Biochemist: This site on the VRR-NUC domain protein of Siphoviridae sp. ctXZQ9 puts greasy helix side chains beside an exposed strand and charges of both signs. How does a nanobody cover the grease without stranding the polar groups?

The target sequence is: MESKNTTCENSIEKRLVTEVERVGGWCLKLPAIHNAGLPDRLCLFPGGEVVFVELKAFGKKPRKIQTLMHQKLKAMGFRVEVIDTTMGCKMLALEYDRK

The starting nanobody is: EVQLVESGGGLVRAGGSLRLSCAASLRTSDLIIRRAGWFRQDPGKEREFVAAIRLDDGSTSYPDSVKGRFTISKDNARNAVYLQMNNLKPEDTAVYYCAVNVLDSVTGVSRYYWGQGTQVTVSS

The predicted pose of the binder on its target:
């Protein structure tokens, strides 16, 4: 069972990078400065698919400013995921595994 | 806001069958299950994808290791997902986890949820 305090955002972010690259994607870091509420990562997958990913420590929710940005991105037609576990990272990547 | 309960695991002889069930409880009507799947994990090994289904069109996906033996299905009325496992082999022994991707239609954000797993043991 994953502990709240032992599964930090950084370790989940590293797993996301690994899993996205495993399926042939790019997991690009989005800049935090001047982009309040923007998700942490932009995941590009073979076939031209794009997913914005907000990474959180286990059980944590997006802050209000992040939620407002997520709603804006969805209104533009983009997929936004909040991931707070290493299993979630693997599940997202597997959705786009073209093998 | 989403709870998953797996059931149907147990001990079975090689060549036998088991049917796993996963019942999802959604706290509000604004939550929509988009995809569901099954994963498994042996101690000391990586998690393995087993089966997935898209709830919008019913399309399914399986790795070669289980294709033809396992069948994922859904019951939209019950918010339930099933895994029929036939011709079981000792190498199918693992903890099986149900997972769902749930869209919050109000926020536009989806998340993954999963249960605590159910043990499947296949004896020779």
């Amino acid at each position: 069972m994953e502990s709240k305090n032992t599964t930090c955002e950084n370790s989940i972010e590293k797993r996301l990078v690994t899993e996205v690259e495993r399926v042939g994607g790019w997991c690009l870091k989005l800049p935090a400065i001047h982009n309040a509420g923007l998700p942490d990562r932009l995941c590009l997958f073979p076939g031209g698919e794009v997913v914005f990913v907000e990474l959180k420590a286990f059980g944590k929710k997006p802050r209000k400013i992040q939620t407002l940005m997520h709603q804006k991105l969805k209104a533009m037609g983009f997929r936004v995921e909040v991931i707070d576990t290493t299993m979630g990272c693997k599940m997202l990547a597997l959705e786009y595994d073209r093998k | 806001e989403v709870q998953l309960v797996e059931s149907g695991g147990g001990l079975v002889r090689a060549g036998g069958s088991l049917r796993l069930s996963c019942a999802a409880s959604l706290r509000t009507s604004d939550l929509i299950i988009r995809r569901a799947g099954w994963f498994r994990q042996d101690p000391g090994k990586e998690r393995e994808f087993v089966a997935a289904i898209r709830l919008d069109d019913g399309s399914t996906s399986y790795p070669d290791s289980v294709k033809g033996r396992f069948t994922i299905s859904k019951d939209n009325a019950r918010n339930a997902v099933y895994l029929q496992m036939n011709n079981l082999k000792p190498e199918d022994t693992a903890v099986y986890y149900c997972a769902v991707n749930v869209l919050d239609s109000v926020t536009g954000v989806s998340r993954y949820y999963w249960g605590q797993g159910t043990q499947v043991t296949v004896s020779s």

Structural biologist: The structures and binding effects here are all computed estimates, not measurements. Numbering is sequential along each chain, without an antibody scheme. At the start, the binder's CDR3 pairs with the target strand at Val80 and Val82, its CDR1 arginines reach target glutamates, and its framework residues Phe39 and Trp114 cover target Met91.

Biochemist: Taking that as the running best, does R34M+T107K+Y112I leave the binder binding better or worse?

Structural biologist: Far worse, by prediction, with no reliable pose. Binder Arg34 loses the charge that pairs with target Glu81, and Thr107 only grazes the target to begin with. Binder Tyr112, in CDR3, hydrogen-bonds to target Arg79 and Glu95 while lying against Met91 and Leu92; isoleucine offers only grease.

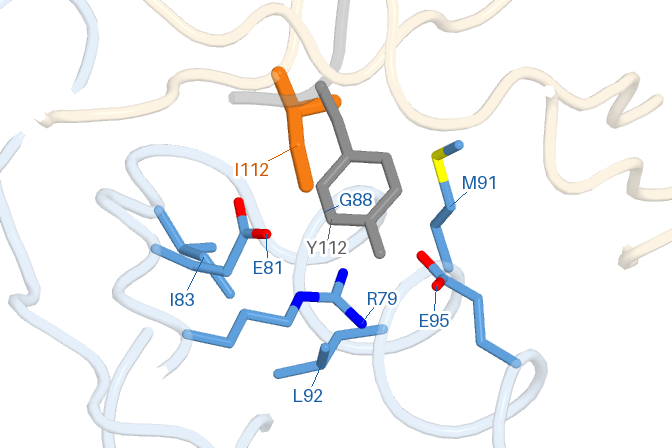
Y112I near target Arg79, Met91 and Glu95, with the old side chain gray, the new one orange and target residues blue. These views use one predicted model apiece and draw its polar contacts as dashes; a bond that most other predictions lack is treated as absent in the text.

Biochemist: Does R35S+N101K+S110N raise binding?

Structural biologist: It doesn't; predicted binding falls steeply. Binder Arg35 forms a salt bridge with target Glu95, which serine cannot. The binder's Asn101 and Ser110, both in CDR3, hydrogen-bond to target Glu81, and longer replacements may not fit.

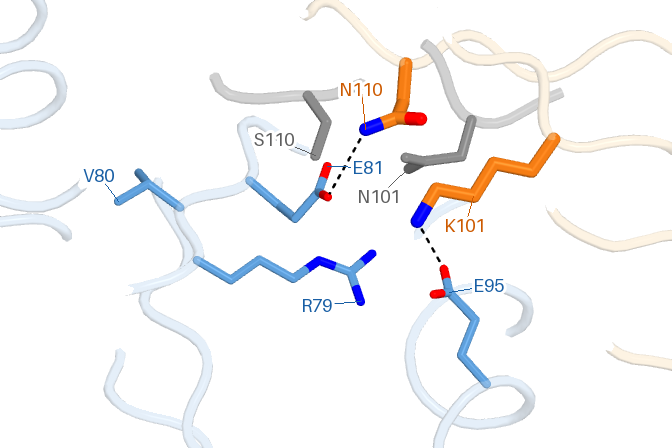
N101K and S110N near target Arg79, Val80 and Glu81.

Biochemist: What happens to binding in the N101Y+L103N+S110K mutant?

Structural biologist: It likely drops sharply. Binder Leu103 only brushes target Lys74, so I suspect the bulky replacements for the small partners of target Glu81, though no dependable pose emerges to show it.

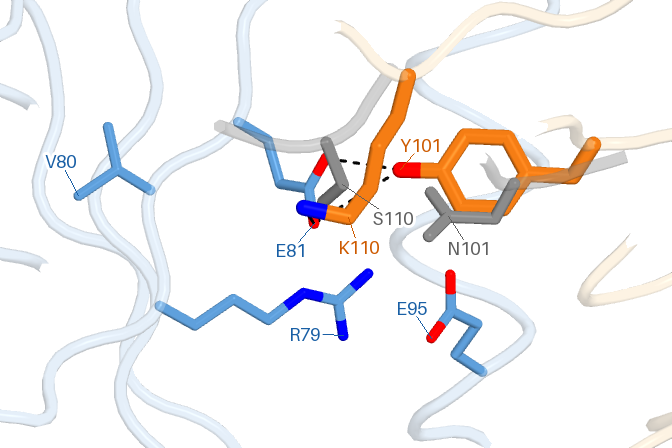
S110K and N101Y near target Arg79, Val80 and Glu81.

Biochemist: Would I regret ordering R35Y+Y112M?

Structural biologist: Probably; predicted binding gets much worse. Tyrosine at binder position 35 is uncharged and methionine at 112 has no hydroxyl, so both original links to target Glu95 are given up.

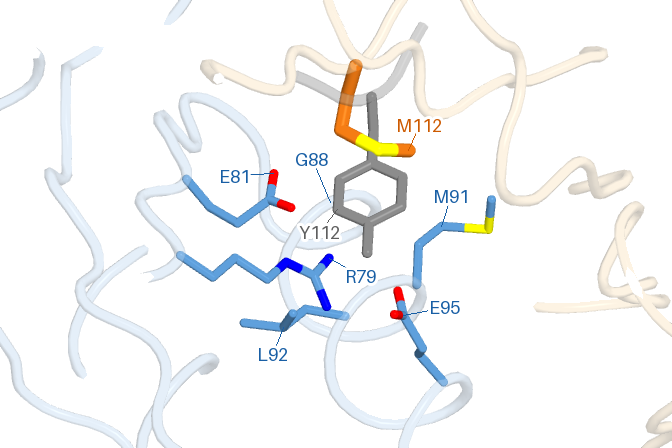
Y112M near target Met91, Leu92 and Glu95.

Biochemist: Assume N101R+Y112G is introduced. Is binding predicted to drop?

Structural biologist: Yes, heavily. Arginine might pair with target Glu81, but it is much longer than binder Asn101, and glycine leaves nothing to cover target Met91 and Leu92.

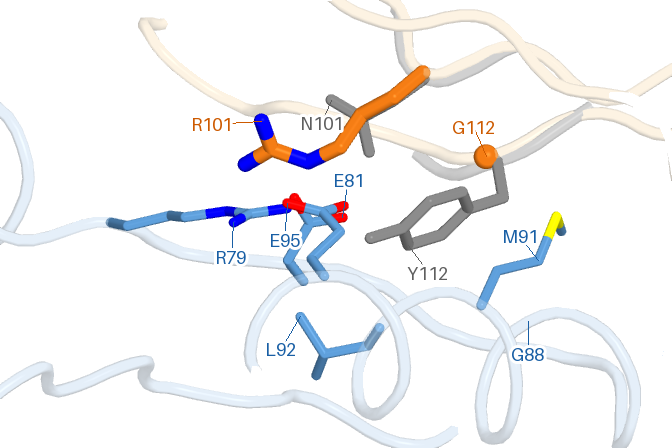
N101R and Y112G laid onto the earlier pose, near target Glu81, Met91 and Leu92.

Biochemist: Is S105G+Y112L better or worse than the running best?

Structural biologist: Much worse, the prediction says. Binder Ser105 has no lasting target contact, though glycine could loosen CDR3. Leucine at 112 stays hydrophobic but cannot hydrogen-bond to target Arg79 or Glu95.

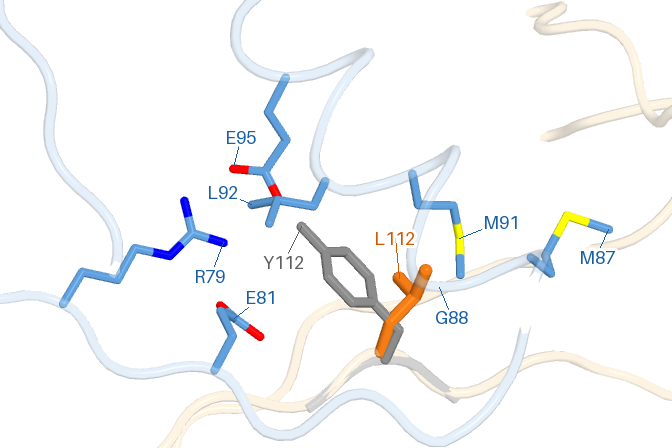
Y112L laid onto the earlier pose, near target Arg79, Met91 and Glu95.

Biochemist: Say whether N101Y+S110A+Y112Q raises binding.

Structural biologist: It doesn't; a large loss is predicted. Both binder contacts from 101 and 110 to target Glu81 are altered, with alanine removing a hydroxyl. Glutamine at 112 can hydrogen-bond but has no ring to lay on the target helix.

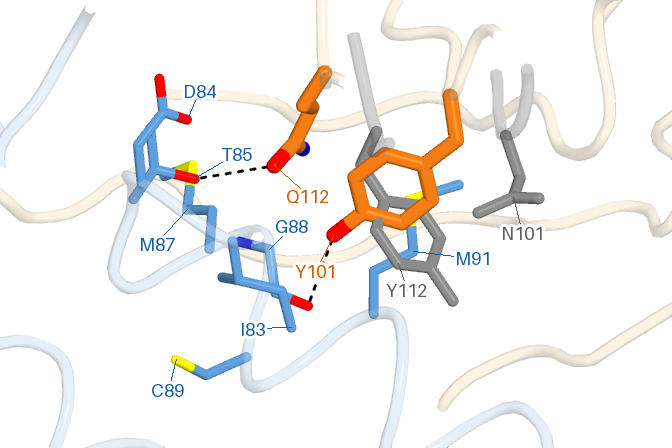
Y112Q and N101Y near target Asp84, Met87 and Met91.

Biochemist: What happens with Y112S alone?

Structural biologist: Binding likely plummets, and the pose becomes uncertain. This isolates binder Tyr112. Serine keeps a hydroxyl, so I infer that the ring matters, covering target Met91 and Leu92 and carrying the hydroxyl out to Arg79 and Glu95.

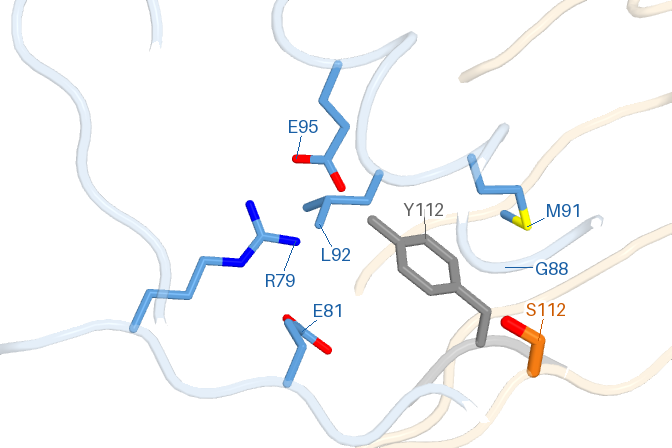
Y112S near target Arg79, Met91, Leu92 and Glu95.

Biochemist: Is S110N+R111E+Y112R an order I'd regret?

Structural biologist: Probably; binding is predicted to be worse. Binder Arg111 forms a salt bridge with target Asp84, which glutamate should repel. The neighboring swaps also replace the binder's strand-pairing serine and its tyrosine, so the blame can't be divided.

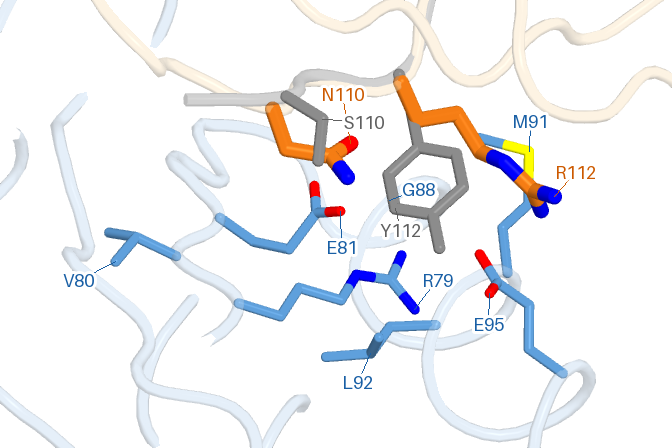
Y112R and S110N laid onto the earlier pose, near target Arg79, Glu81 and Glu95.

Biochemist: Suppose we introduce G108T+S110R. Does predicted binding drop?

Structural biologist: Yes, a long way. Binder Gly108 just skims target Lys74, but threonine could restrict the loop. Arginine at 110 puts a long cation where serine fits against the target strand, close to target Arg79.

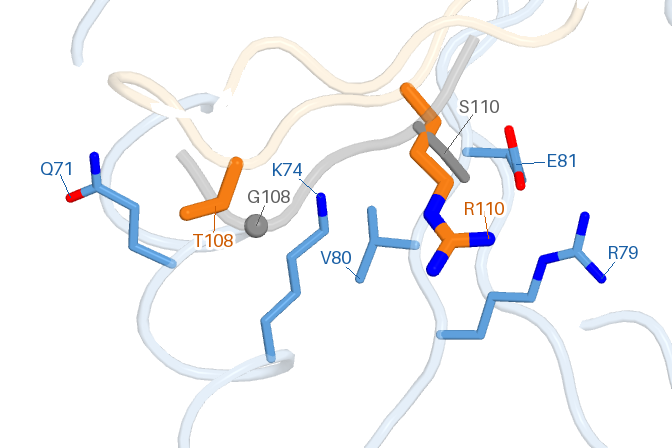
S110R and G108T near target Lys74, Arg79 and Glu81.

Biochemist: Does V106T+V109S+Y112L leave binding better or worse?

Structural biologist: Far worse, as modelled. Binder Val106 hardly meets the target, but Val109 rests on target His70 and Val82. Serine sheds that hydrophobic surface, and the tyrosine is missing again.

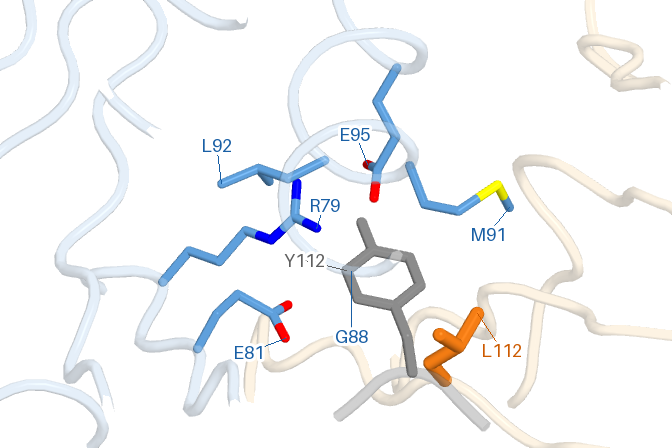
Y112L near target Arg79, Met91, Leu92 and Glu95.

Biochemist: Does R35K+Y112F raise binding?

Structural biologist: No, it is predicted to lower it. Charge and ring survive, yet no trustworthy pose appears. Target Glu95 may need the binder tyrosine's hydroxyl, the arginine's reach, or both.

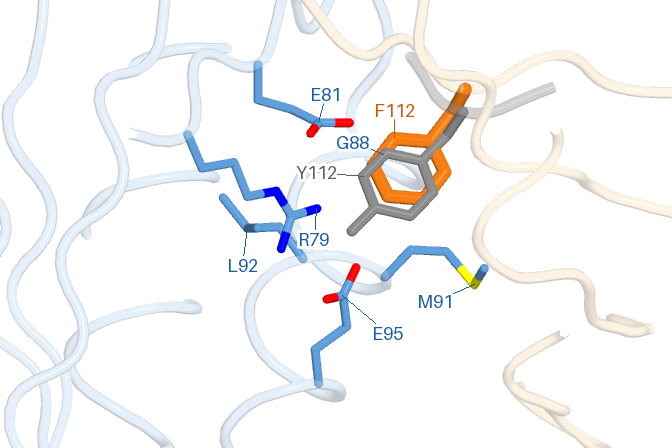
Y112F near target Arg79, Met91 and Glu95.

Biochemist: What happens to binding with T107V?

Structural biologist: It likely goes up, making this the running best. Binder Thr107 in CDR3 only grazes target His70 and Gln71, whereas valine, with a methyl for the hydroxyl, settles against target Thr67. Binder Arg34 also gains a salt bridge with target Glu95, and Ser110 takes over from Tyr112 in bonding to target Arg79, so the benefit may be partly indirect.

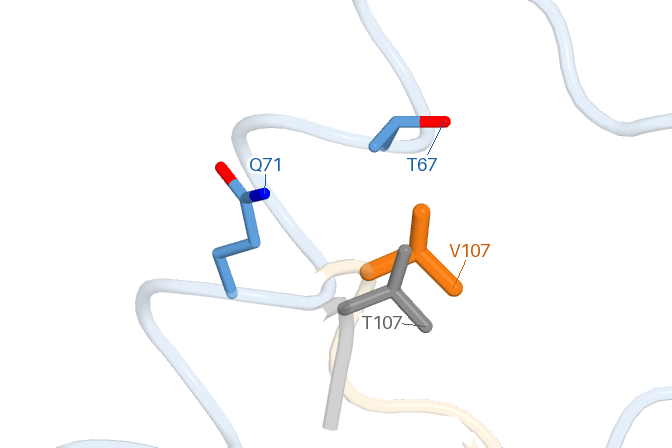
T107V near target Thr67 and Gln71.

Biochemist: Would I regret ordering V107T+V109I+S110T on top of that?

Structural biologist: No, predicted binding improves, and it becomes the running best. The pose shifts, and the restored binder Thr107 makes only slight contact. Binder residue 109 leaves target His70, Val80 and Val82 for the loop at Gly59 and Lys61. Thr110 keeps the bonds to target Glu81 and the Val82 backbone, adds a side-chain bond to that backbone, and releases Arg79 and Val80. Binder Phe49 meets target Glu95 as Arg34 lets go. Threonine's liking for strands may help, but no swap is isolated.

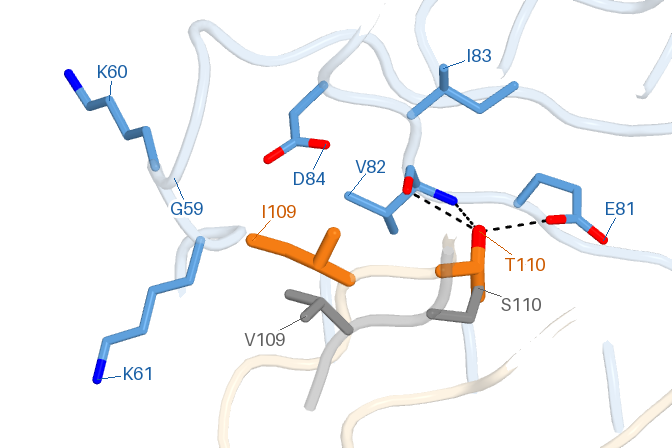
S110T and V109I near target Gly59, Lys61, Glu81 and Val82, with the old binder laid onto the new pose.

Biochemist: Assume A52R+L103I is added. Is binding predicted to drop?

Structural biologist: No, it's predicted to rise, and both swaps join the running best. Binder Ala52 in CDR2 has no stable contact, but arginine reaches target Glu95 for a salt bridge, despite nearby target Arg79. Binder Ile103 now brushes target Lys74, and Arg34 engages target Glu81 and the Val80 backbone. The added bridge is a plausible cause, though the swaps come together.

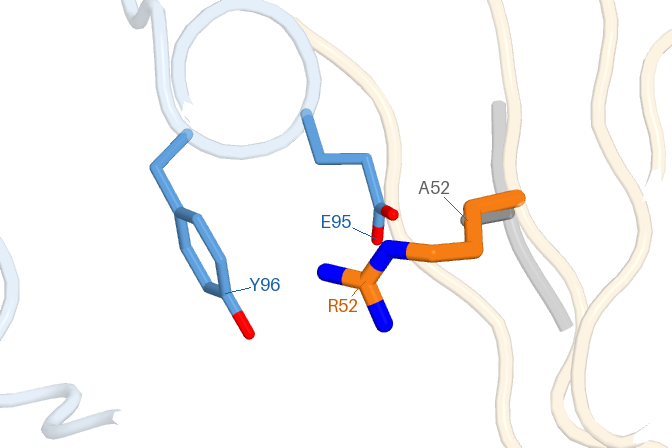
A52R near target Glu95 and Tyr96.

Biochemist: Does L55W+G108Y bind better or worse than the running best?

Structural biologist: Neither; predicted binding is about equal, so neither swap is kept. Binder position 55 stays clear of the target. Tyr108 lies against target Pro62 and Thr67, where glycine only skims Val82; why that brings no gain is unclear.

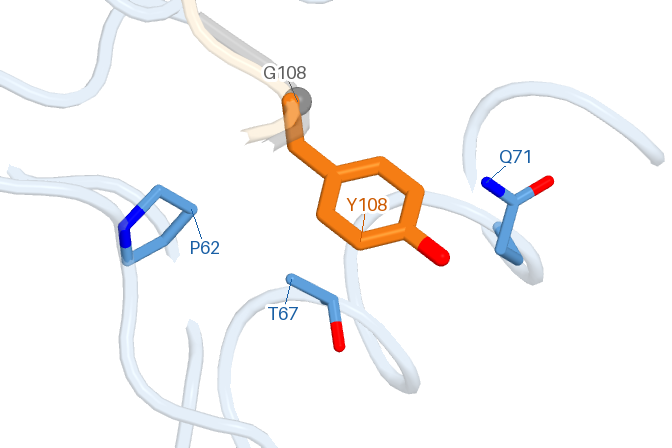
G108Y near target Pro62, Thr67 and Gln71.

Biochemist: Say whether R35Y+R52I+T110V raises binding.

Structural biologist: It doesn't; predicted binding falls sharply, without a credible pose. The binder gives up Arg35's contact with target Arg79 and Arg52's bridge to target Glu95. Valine matches Thr110 in shape but lacks the hydroxyl for target Glu81 and the Val82 backbone.

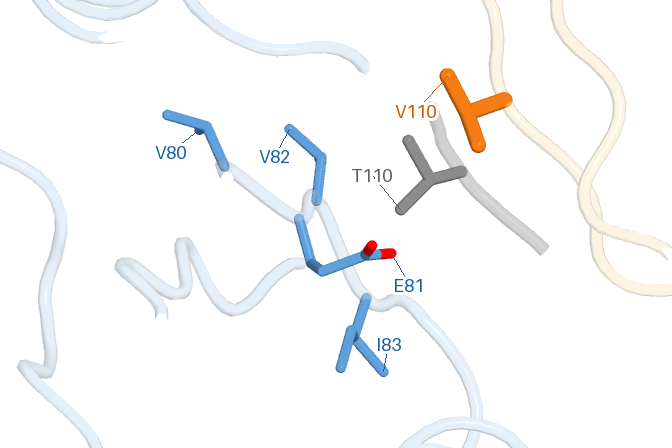
T110V laid onto the earlier pose, near target Glu81 and Val82.

Biochemist: What happens with L55W alone?

Structural biologist: Binding likely stays put, as does the running best. Neither side chain at this binder CDR2 position holds any contact with the target.

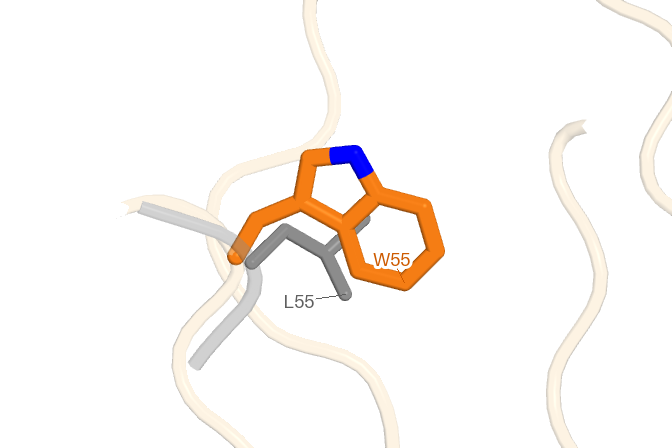
L55W, with no target residue close enough to draw.

Biochemist: Is R35N+I103L+R111S something I'd regret ordering?

Structural biologist: Probably; predicted binding gets far worse. Binder Asn35 escapes the like charge of target Arg79 and hydrogen-bonds to Glu95, while Leu103 loses a marginal contact. Binder Ser111 gives up arginine's hold on target Phe58 and Asp84. The pose shifts and binder Arg34 leaves target Glu81; new contacts, including binder Glu46 with target Arg15, apparently don't compensate.

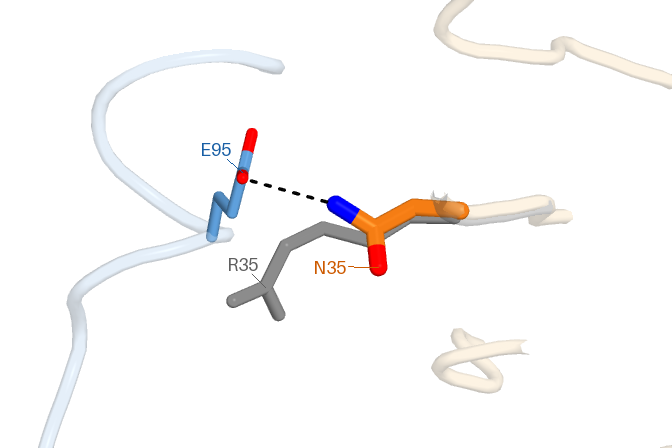
R35N near target Glu95, with the old binder laid onto the new pose.

Biochemist: Which design comes out best overall?

Structural biologist: The one carrying A52R+L103I+V109I+S110T, with a confidently modelled interface and far better predicted binding than the start.

Its sequence is: EVQLVESGGGLVRAGGSLRLSCAASLRTSDLIIRRAGWFRQDPGKEREFVARIRLDDGSTSYPDSVKGRFTISKDNARNAVYLQMNNLKPEDTAVYYCAVNVIDSVTGITRYYWGQGTQVTVSS

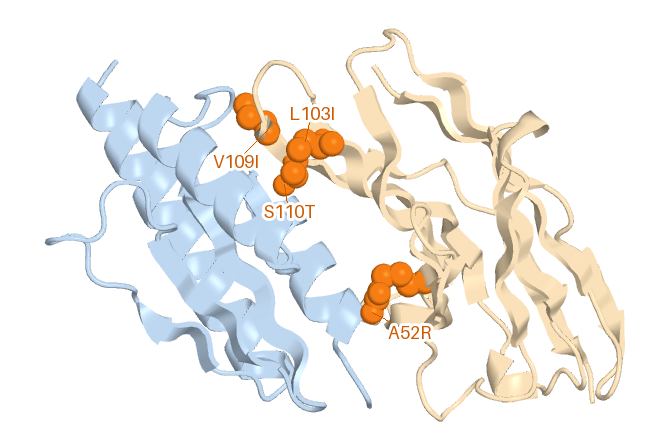
The whole final complex, with the target pale blue, the binder pale orange and side chains that differ from the start as orange spheres.

Biochemist: So what does this target want?

Structural biologist: The predictions favor a CDR3 paired with the target backbone at Val82, with a small hydroxyl-bearing residue at binder 110 and asparagine at 101 bonding to target Glu81. They favor tyrosine at binder 112, joining the target helix's hydrophobic face to Arg79 and Glu95, with the binder's framework aromatics Phe39, Phe49 and Trp114 covering more of that helix. A branched hydrophobe suits binder 109, and arginines at 34, 52 and 111 answer target Glu81, Glu95 and Asp84 respectively.

Avoid shrinking binder Tyr112, the one loss traced to a single swap. Bulk at binder 101 or 110 and replacement of the interface arginines, Arg35 included, also look unfavorable, although that evidence comes only from combined swaps.